The target is a DUF2218 domain-containing protein from Alphaproteobacteria.

Target sequence: MLKFSADVQTTSASKYLQQLCKHFAHKVTVDYTPEEARVQFPPGRCLMLADTETLRFHCQADNEKAMPVIKDIIERHLVKFAWREELTFQWVNEIPAEAEEILLSPAFMTAPESNDQKEGAGEQAH

Starting nanobody, numbered sequentially along the chain: QVQLVESGGGLVQAEGSLRLSCLVSGDVPRLNLMGWYRQAPGKQREFVARIFGDTMIAYADSVRGRFTISKDNSKKTLYLQMGSLQPEDTAVYYCRLVSPDEYWGQGTQVTVSS

Folding the sequences together gives this model.
Amino acid sequence: MLKFSADVQTTSASKYLQQLCKHFAHKVTVDYTPEEARVQFPPGRCLMLADTETLRFHCQADNEKAMPVIKDIIERHLVKFAWREELTFQWVNEIPAEAEEILLSPAFMTAPESNDQKEGAGEQAH
Amino acid sequence: QVQLVESGGGLVQAEGSLRLSCLVSGDVPRLNLMGWYRQAPGKQREFVARIFGDTMIAYADSVRGRFTISKDNSKKTLYLQMGSLQPEDTAVYYCRLVSPDEYWGQGTQVTVSS
């Protein structure tokens, strides 16, 4: 299992997050809002966070061959959406502990038949 | 077990200020990602602000420059300092925690009169 991350500087982070997620949702399981996304790729996972000036990617790949595949999927599509600006990707082989705990949680993606954990906002905190 | 309790809401005149607090009770390993959301009557709940870890902060466009999110890990408390309040800020404000499970508070009412 490999862990890697990138912070992409842009004032359009939420726009790009949503464009990526709309595209990915045709192919894989995605759960997203304008500010936060969770993507289940076949060979790994990604947590995306849209800040004011940064789009942050926190990823896990199942093996060494999956890591470049995930990087390429993200980069290829983001570059297409960001045609008006030049984005820089500087991937590092680490993720913050705060992101790692979320990314690797068994509850990272809600199963289609299990809505209680996601629907517990304000009604059923346990 | 884990509960989020918001406080600091109330009635305030336009251009006024309020400070919301959200106390996390119960055992969590850390305050990984916390945020504020709000819901006005008849509208969908909307994002207000988020703090990820200790320093990575995001704001909704509608509140940028007027609201400040902060967190005190030792007190397990999230804050929202709201300045230059306008009637459109009237809503129930909810605290959210991801650690790594998701938790929500019950909300606190903020009402801004003209």

All structures and binding changes here are computed predictions, and none has been checked by experiment.

The first mutant carries p.Arg30Lys and p.Tyr103Asn, and it ranks far lower than the starting nanobody, our initial reference. In CDR1, Arg30 lies against target Glu98 and Glu101 and forms a salt bridge with the latter, while Tyr103 in CDR3 has no lasting contact. The mutant cannot be placed reliably on the target. Lysine keeps the charge but may miss the reach of arginine, though the Tyr103 edit could also be responsible.

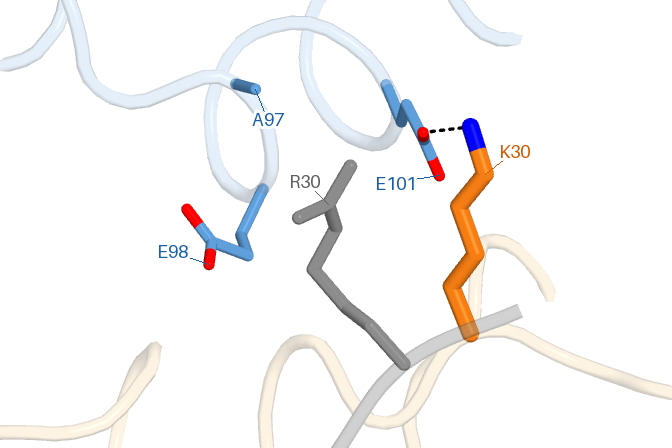
The p.Arg30Lys site beside target Ala97, Glu98 and Glu101, with the old side chain gray, the new one orange and target residues blue. Here and below, any dashes link polar atoms that lie close in one sampled model; the discussion ignores those that don't recur across predictions.

On its own, p.Arg96Lys also ranks far lower. This CDR3 arginine forms a salt bridge with target Glu36 while sitting near the like-charged target Arg38, and with lysine there is no dependable binding mode. A positive charge alone is evidently not enough in the prediction. Arginine's longer side chain and spread-out charge may be what lets it reach the glutamate beside another cation.

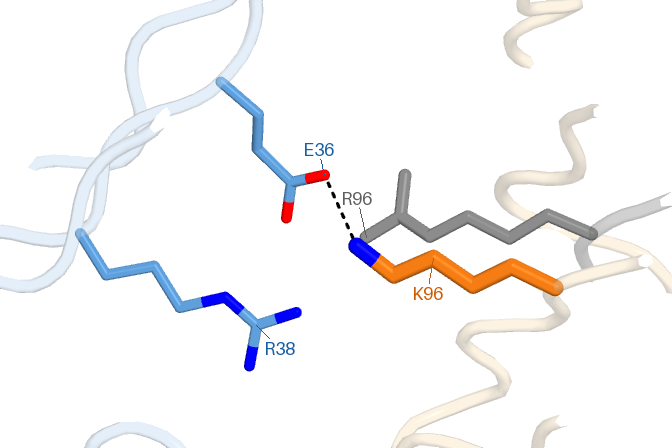
The p.Arg96Lys site with target Glu36 and Arg38.

Combining p.Met56Tyr with p.Val98Thr puts the mutant far below the reference. Met56 in CDR2 rests on target Arg56, and Val98 in CDR3 touches target Ile102. The edits replace a flexible chain with a bulky ring and put a hydroxyl against a hydrophobic residue. Either could be costly, and the modelled complex is too uncertain to say which.

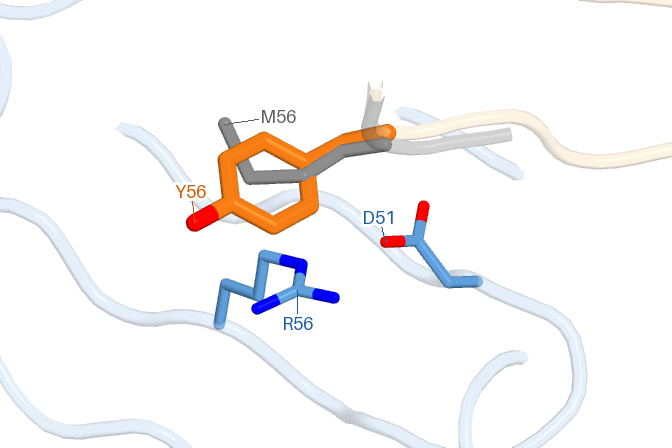
The p.Met56Tyr site with target Asp51 and Arg56.

With p.Phe52Arg and p.Glu102Ile, the ranking again falls a long way. Phe52 in CDR2 nestles among target Leu49, His58, Glu98 and Ala99, whereas Glu102 in CDR3 only grazes target Lys118. No credible complex emerges. I suspect the swap of a well-packed ring for a charged chain, although the pair does not isolate it.

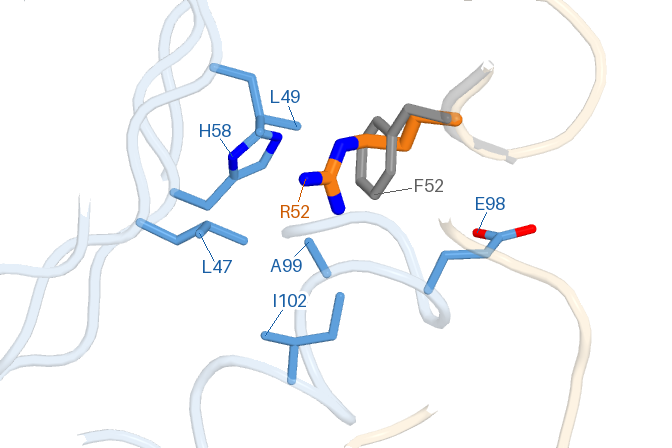
The p.Phe52Arg variant overlaid on the reference pose, among target Leu47, Leu49, His58, Glu98, Ala99 and Ile102.

Next come p.Arg30Val and p.Met56Asp, which together rank far lower. Valine cannot reproduce the salt bridge from Arg30 to target Glu101. Aspartate might in principle pair with target Arg56, where Met56 rests, but it also brings a negative charge near target Asp51. The placement is unreliable, so these remain chemical guesses.

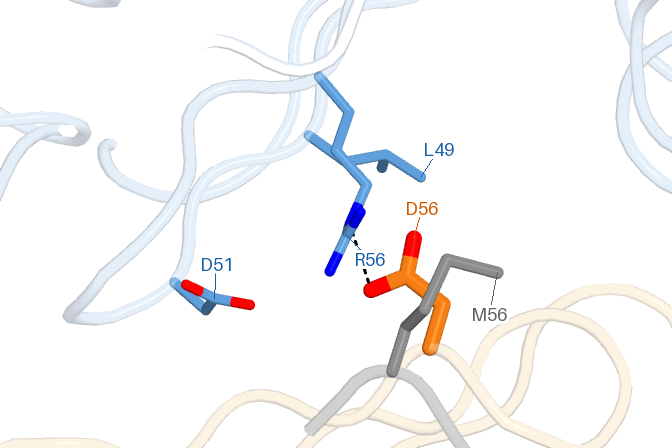
The p.Met56Asp site with target Leu49, Asp51 and Arg56.

The mutant with p.Arg50Leu and p.Gly53Val ranks much lower too. Arg50 in CDR2 does several jobs: it hydrogen-bonds to the backbone of target Glu35 and Ala50, lies against target Leu49 and forms a salt bridge with target Asp51. Leucine can offer only the nonpolar contact. Valine meanwhile adds bulk where Gly53 just brushes target Glu98, and the mutant finds no convincing fit.

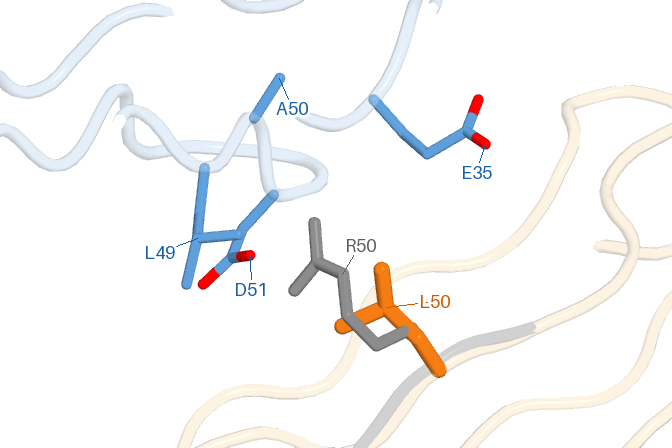
The p.Arg50Leu variant overlaid on the reference pose, with target Glu35, Leu49, Ala50 and Asp51.

Pairing p.Arg50Lys with p.Ala58Arg likewise ranks far lower. Lysine keeps the charge at position 50, but lacks the broad guanidinium group that can serve several acceptors at once. Ala58 in CDR2 sits against target Asp51, so an arginine there might form a salt bridge or might simply be too large. With the orientation unresolved, neither new side chain has contacts worth trusting.

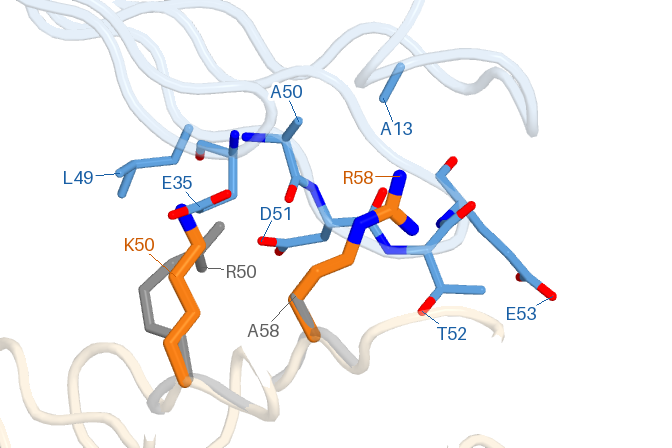
The p.Arg50Lys and p.Ala58Arg variant overlaid on the reference pose, near target Glu35, Leu49, Ala50, Asp51, Thr52 and Glu53.

For p.Met56Arg with p.Arg96Thr, the result is another far lower ranking. Threonine gives up the salt bridge to target Glu36, and the new arginine replaces a neutral neighbor of target Arg56 with a like charge. No reliable complex results. Since even lysine fares badly at position 96, losing that arginine may be explanation enough.

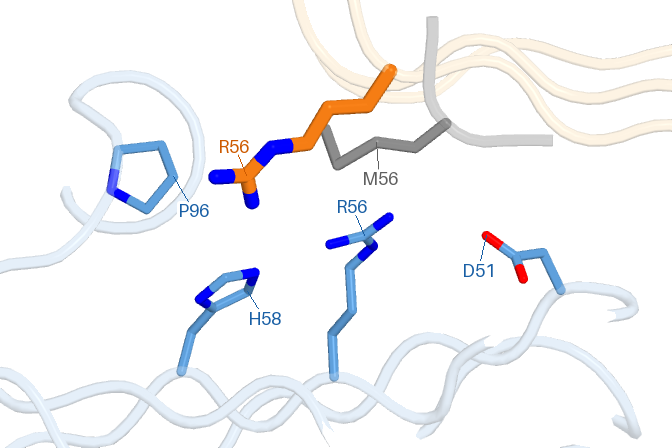
The p.Met56Arg site with target Asp51, Arg56, His58 and Pro96.

The mutant carrying p.Asn32Pro and p.Pro100Arg ranks higher and becomes the reference. In CDR1, Asn32 hydrogen-bonds to target Glu101 and the backbone of target Glu98, and also touches target Ile102. Proline gives up those bonds but sits against the same helical residues. In CDR3, Pro100 leans on target Ile102 and Ser105, while its replacement makes a backbone hydrogen bond with Ser105.

The nanobody also shifts. Its Met56 gains contact with target Leu49 and Asp51, while Arg30 leaves target Glu98, Leu33 leaves target Leu49, and Tyr37 loses its hydrogen bond to target Glu35. Proline may stiffen CDR1 in a useful shape, but the predicted gain belongs to both edits together.

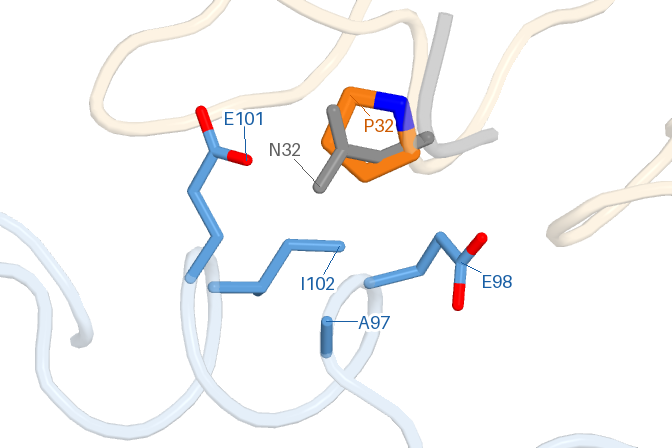
The p.Asn32Pro site with target Ala97, Glu98, Glu101 and Ile102.

Adding p.Arg30Ser and p.Arg50His to this reference ranks far lower. Ser30 holds target Glu101 by a hydrogen bond in place of the salt bridge. His50 merely touches target Glu35, without the arginine's backbone hydrogen bonds or its contact with target Leu49, and the binder moves. Both shorter side chains appear to be poor substitutes for an arginine anchor.

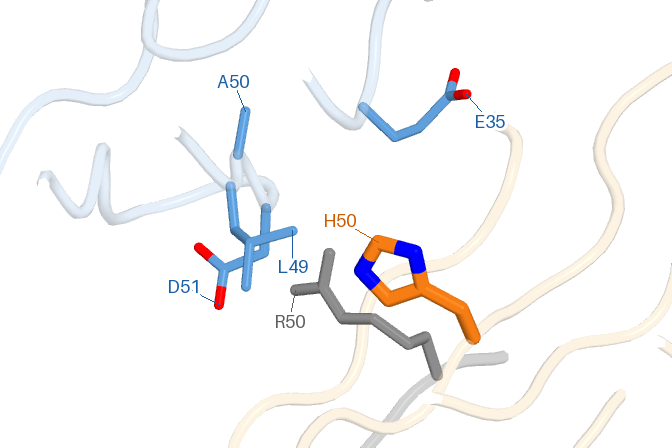
The p.Arg50His site with target Glu35, Leu49, Ala50 and Asp51.

The single edit p.Leu33Met ranks higher and is carried forward. In the reference, this CDR1 leucine reaches only target Ile102, whereas methionine touches both Ile102 and target Leu49. Its longer, unbranched chain seems well suited to spanning the hydrophobic patch between helix and strand. Elsewhere, Arg50 regains its salt bridge with target Asp51 and framework Arg64 meets target Thr52, while Met56 lets go of target Leu49 and Asp51.

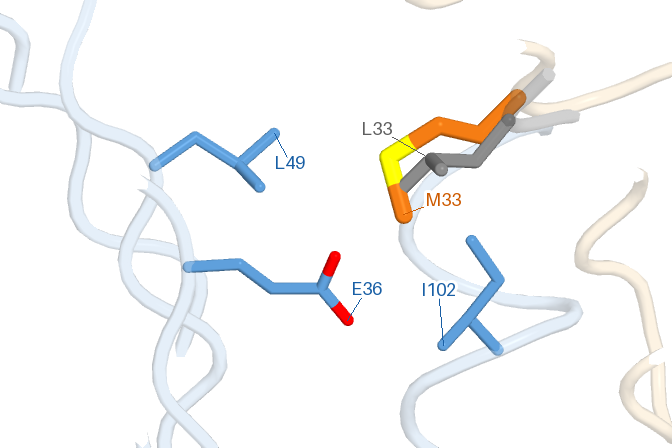
The p.Leu33Met site with target Glu36, Leu49 and Ile102.

Now p.Arg50Leu is tried with p.Asp101Leu, and the mutant ranks far below the new reference. Asp101 in CDR3 has only a glancing contact with target Ala107, while Arg50 again supplies the backbone hydrogen bonds and the bridge to target Asp51. The complex is undefined. The same result with a different partner edit strengthens the suspicion that leucine cannot stand in at position 50.

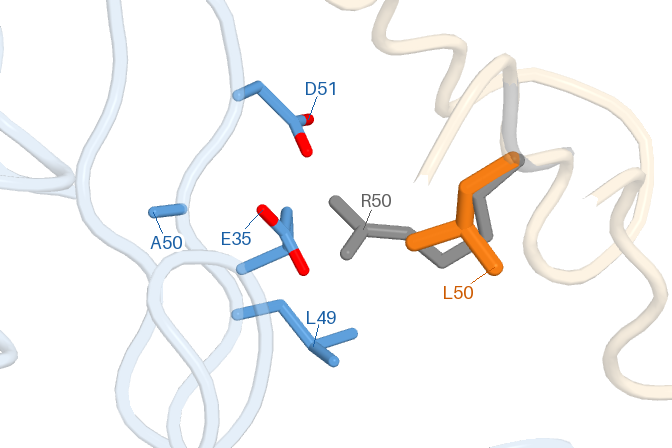
The p.Arg50Leu variant overlaid on the current reference pose, beside target Glu35, Leu49, Ala50 and Asp51.

Together, p.Arg30Lys and p.Met33Tyr rank far lower. The reference has Arg30 paired with target Glu101 and Met33 fitted against target Leu49 and Ile102, but the mutant has no trustworthy placement. A rigid tyrosine may not fit where methionine bends. However, lysine at position 30 also appears in an earlier low-ranking mutant, so tyrosine cannot be singled out.

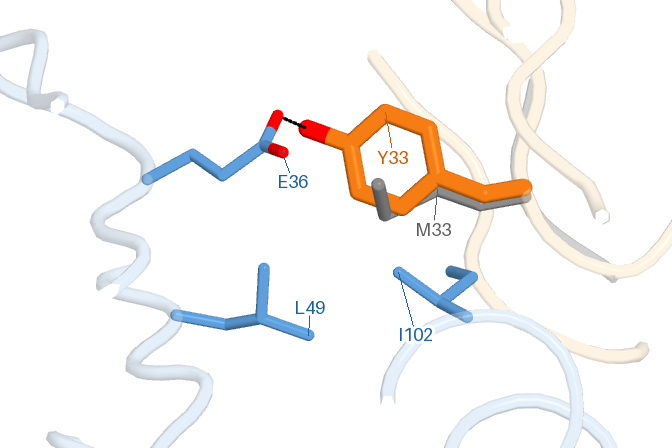
The p.Met33Tyr site with target Glu36, Leu49 and Ile102.

By itself, p.Val98Met ranks lower. Methionine touches target Ile102 just as valine does, but the nanobody shifts position. The side chain's contacts do not explain the drop, although the movement suggests that the extra length is awkward to accommodate.

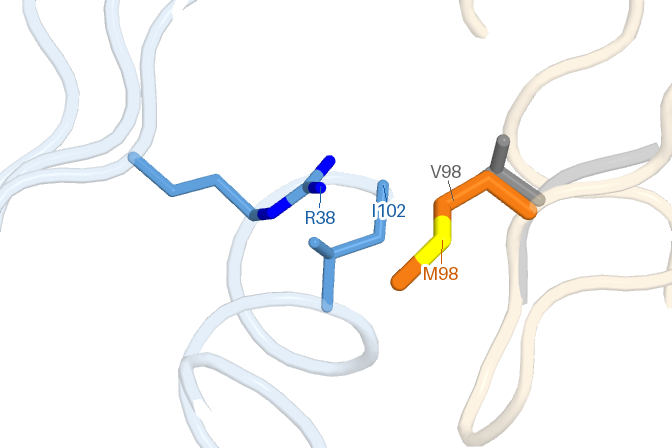
The p.Val98Met site with target Arg38 and Ile102.

A mutant with p.Ala58Gly and p.Ser99Asp also ranks lower. Removing the methyl group at position 58 leaves only faint contact with target Asp51. In CDR3, Ser99 skims target Glu101 and Ile102, and aspartate places a negative charge close to that glutamate. Repulsion is a plausible cost, perhaps compounded by the added flexibility of glycine.

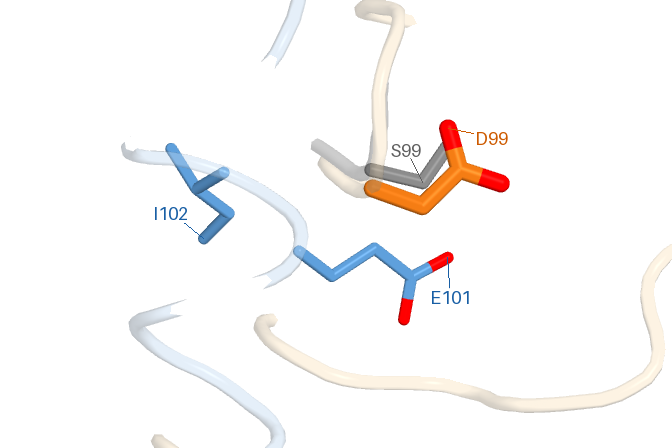
The p.Ser99Asp site with target Glu101 and Ile102.

With p.Val98Pro and p.Ser99Arg, the mutant ranks far lower. Arginine in place of the lightly engaged Ser99 looks complementary to target Glu101, yet no dependable complex forms. Proline replaces the valine touching target Ile102 and removes a backbone hydrogen-bond donor, so it may distort CDR3. The arginine could equally be too bulky.

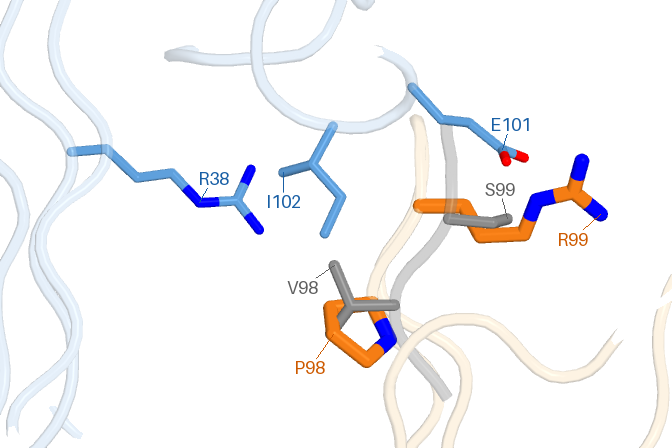
The p.Ser99Arg and p.Val98Pro variant overlaid on the reference pose, with target Arg38, Glu101 and Ile102.

The combination of p.Met56Ser and p.Val98Ala ranks higher and takes over as the reference. Where Met56 only rests on target Arg56, serine keeps that contact and hydrogen-bonds to both Arg56 and target Asp51. A small hydroxyl can donate and accept, which suits a site between opposite charges. Ala98 makes just light contact with target Arg38 and Ile102, possibly letting the loop settle more easily.

Met33 now also reaches target Glu36, while Ala58 and Arg64 lose their packing against target Asp51 and Thr52, respectively. The serine's bonds are an appealing explanation, but neither edit is tested alone.

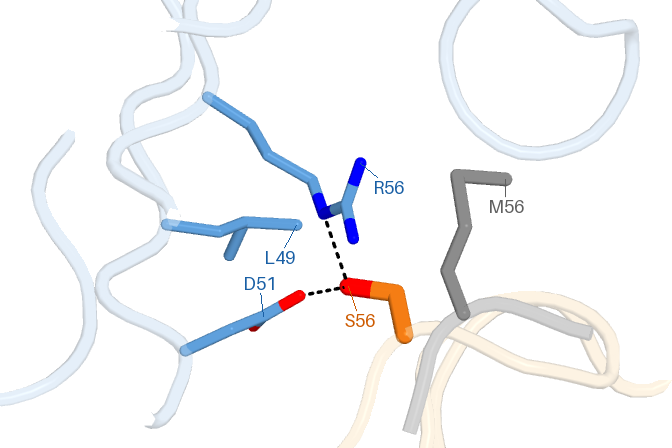
The p.Met56Ser site with target Leu49, Asp51 and Arg56.

Introducing p.Arg50Lys and p.Ala98Lys gives a far lower ranking. The first disturbs the arginine's network with target Glu35, Ala50 and Asp51. The second replaces a small, scarcely engaged side chain with a long cation near target Arg38 and Ile102. The binding mode is uncertain, and either edit could account for that.

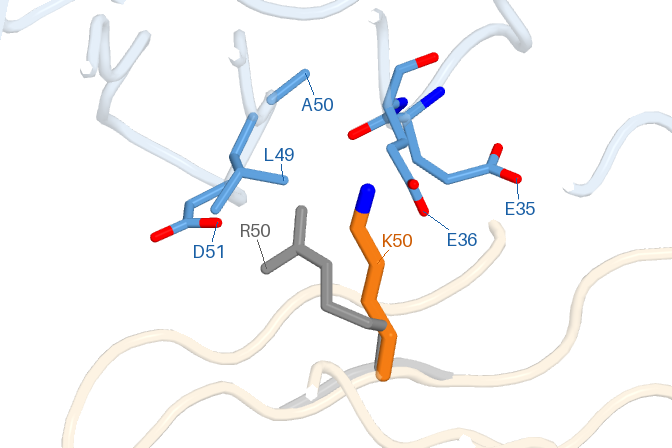
The p.Arg50Lys variant overlaid on the reference pose, with target Glu35, Glu36, Leu49, Ala50 and Asp51.

The best design overall therefore carries p.Asn32Pro, p.Leu33Met, p.Met56Ser, p.Val98Ala and p.Pro100Arg. It ranks far higher than the starting nanobody, and its interface is predicted with confidence.

Final sequence: QVQLVESGGGLVQAEGSLRLSCLVSGDVPRLPMMGWYRQAPGKQREFVARIFGDTSIAYADSVRGRFTISKDNSKKTLYLQMGSLQPEDTAVYYCRLASRDEYWGQGTQVTVSS

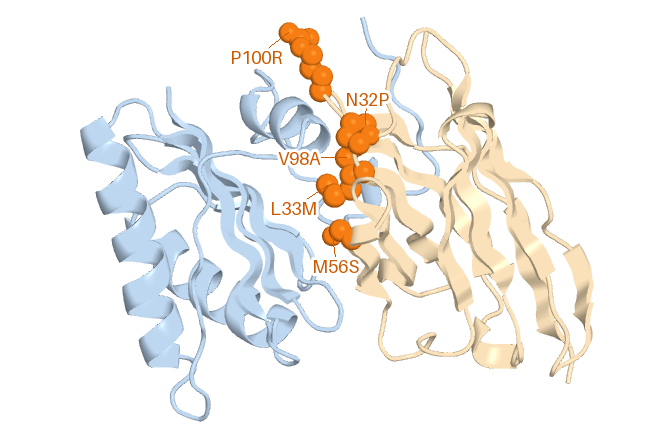
The whole final complex, with the target pale blue, the binder pale orange and side chains that differ from the start shown as orange spheres.

For this target, the predictions favor arginines on the binder facing its acidic residues: Arg30 to target Glu101, Arg96 to target Glu36, and Arg50 to target Asp51 and the backbone of Glu35 and Ala50. Every mutant replacing one of these ranks far lower, even with lysine, although only position 96 is tested alone.

Between these anchors, the modelled interface favors close nonpolar packing. Binder Met33 spans target Leu49 and Ile102, Phe52 sits among target Leu49, His58, Glu98 and Ala99, and Pro32 lies along the target helix. Of these, methionine at position 33 has the most direct support. The best design also has a small hydroxyl at position 56 bridging target Asp51 and Arg56, a small residue at 98, and Arg100 meeting target Ser105 and Pro106. Framework Phe47, Arg64 and Tyr94 add contacts with target Glu35, Thr52 and Gly120, respectively.

The predictions argue against shortening the anchoring arginines or lengthening the side chain at position 98. With less certainty, since the edits come in pairs, they also disfavor a large ring at 33, a charge at 52, a bulky or charged residue at 56, and an acid at 99 beside target Glu101.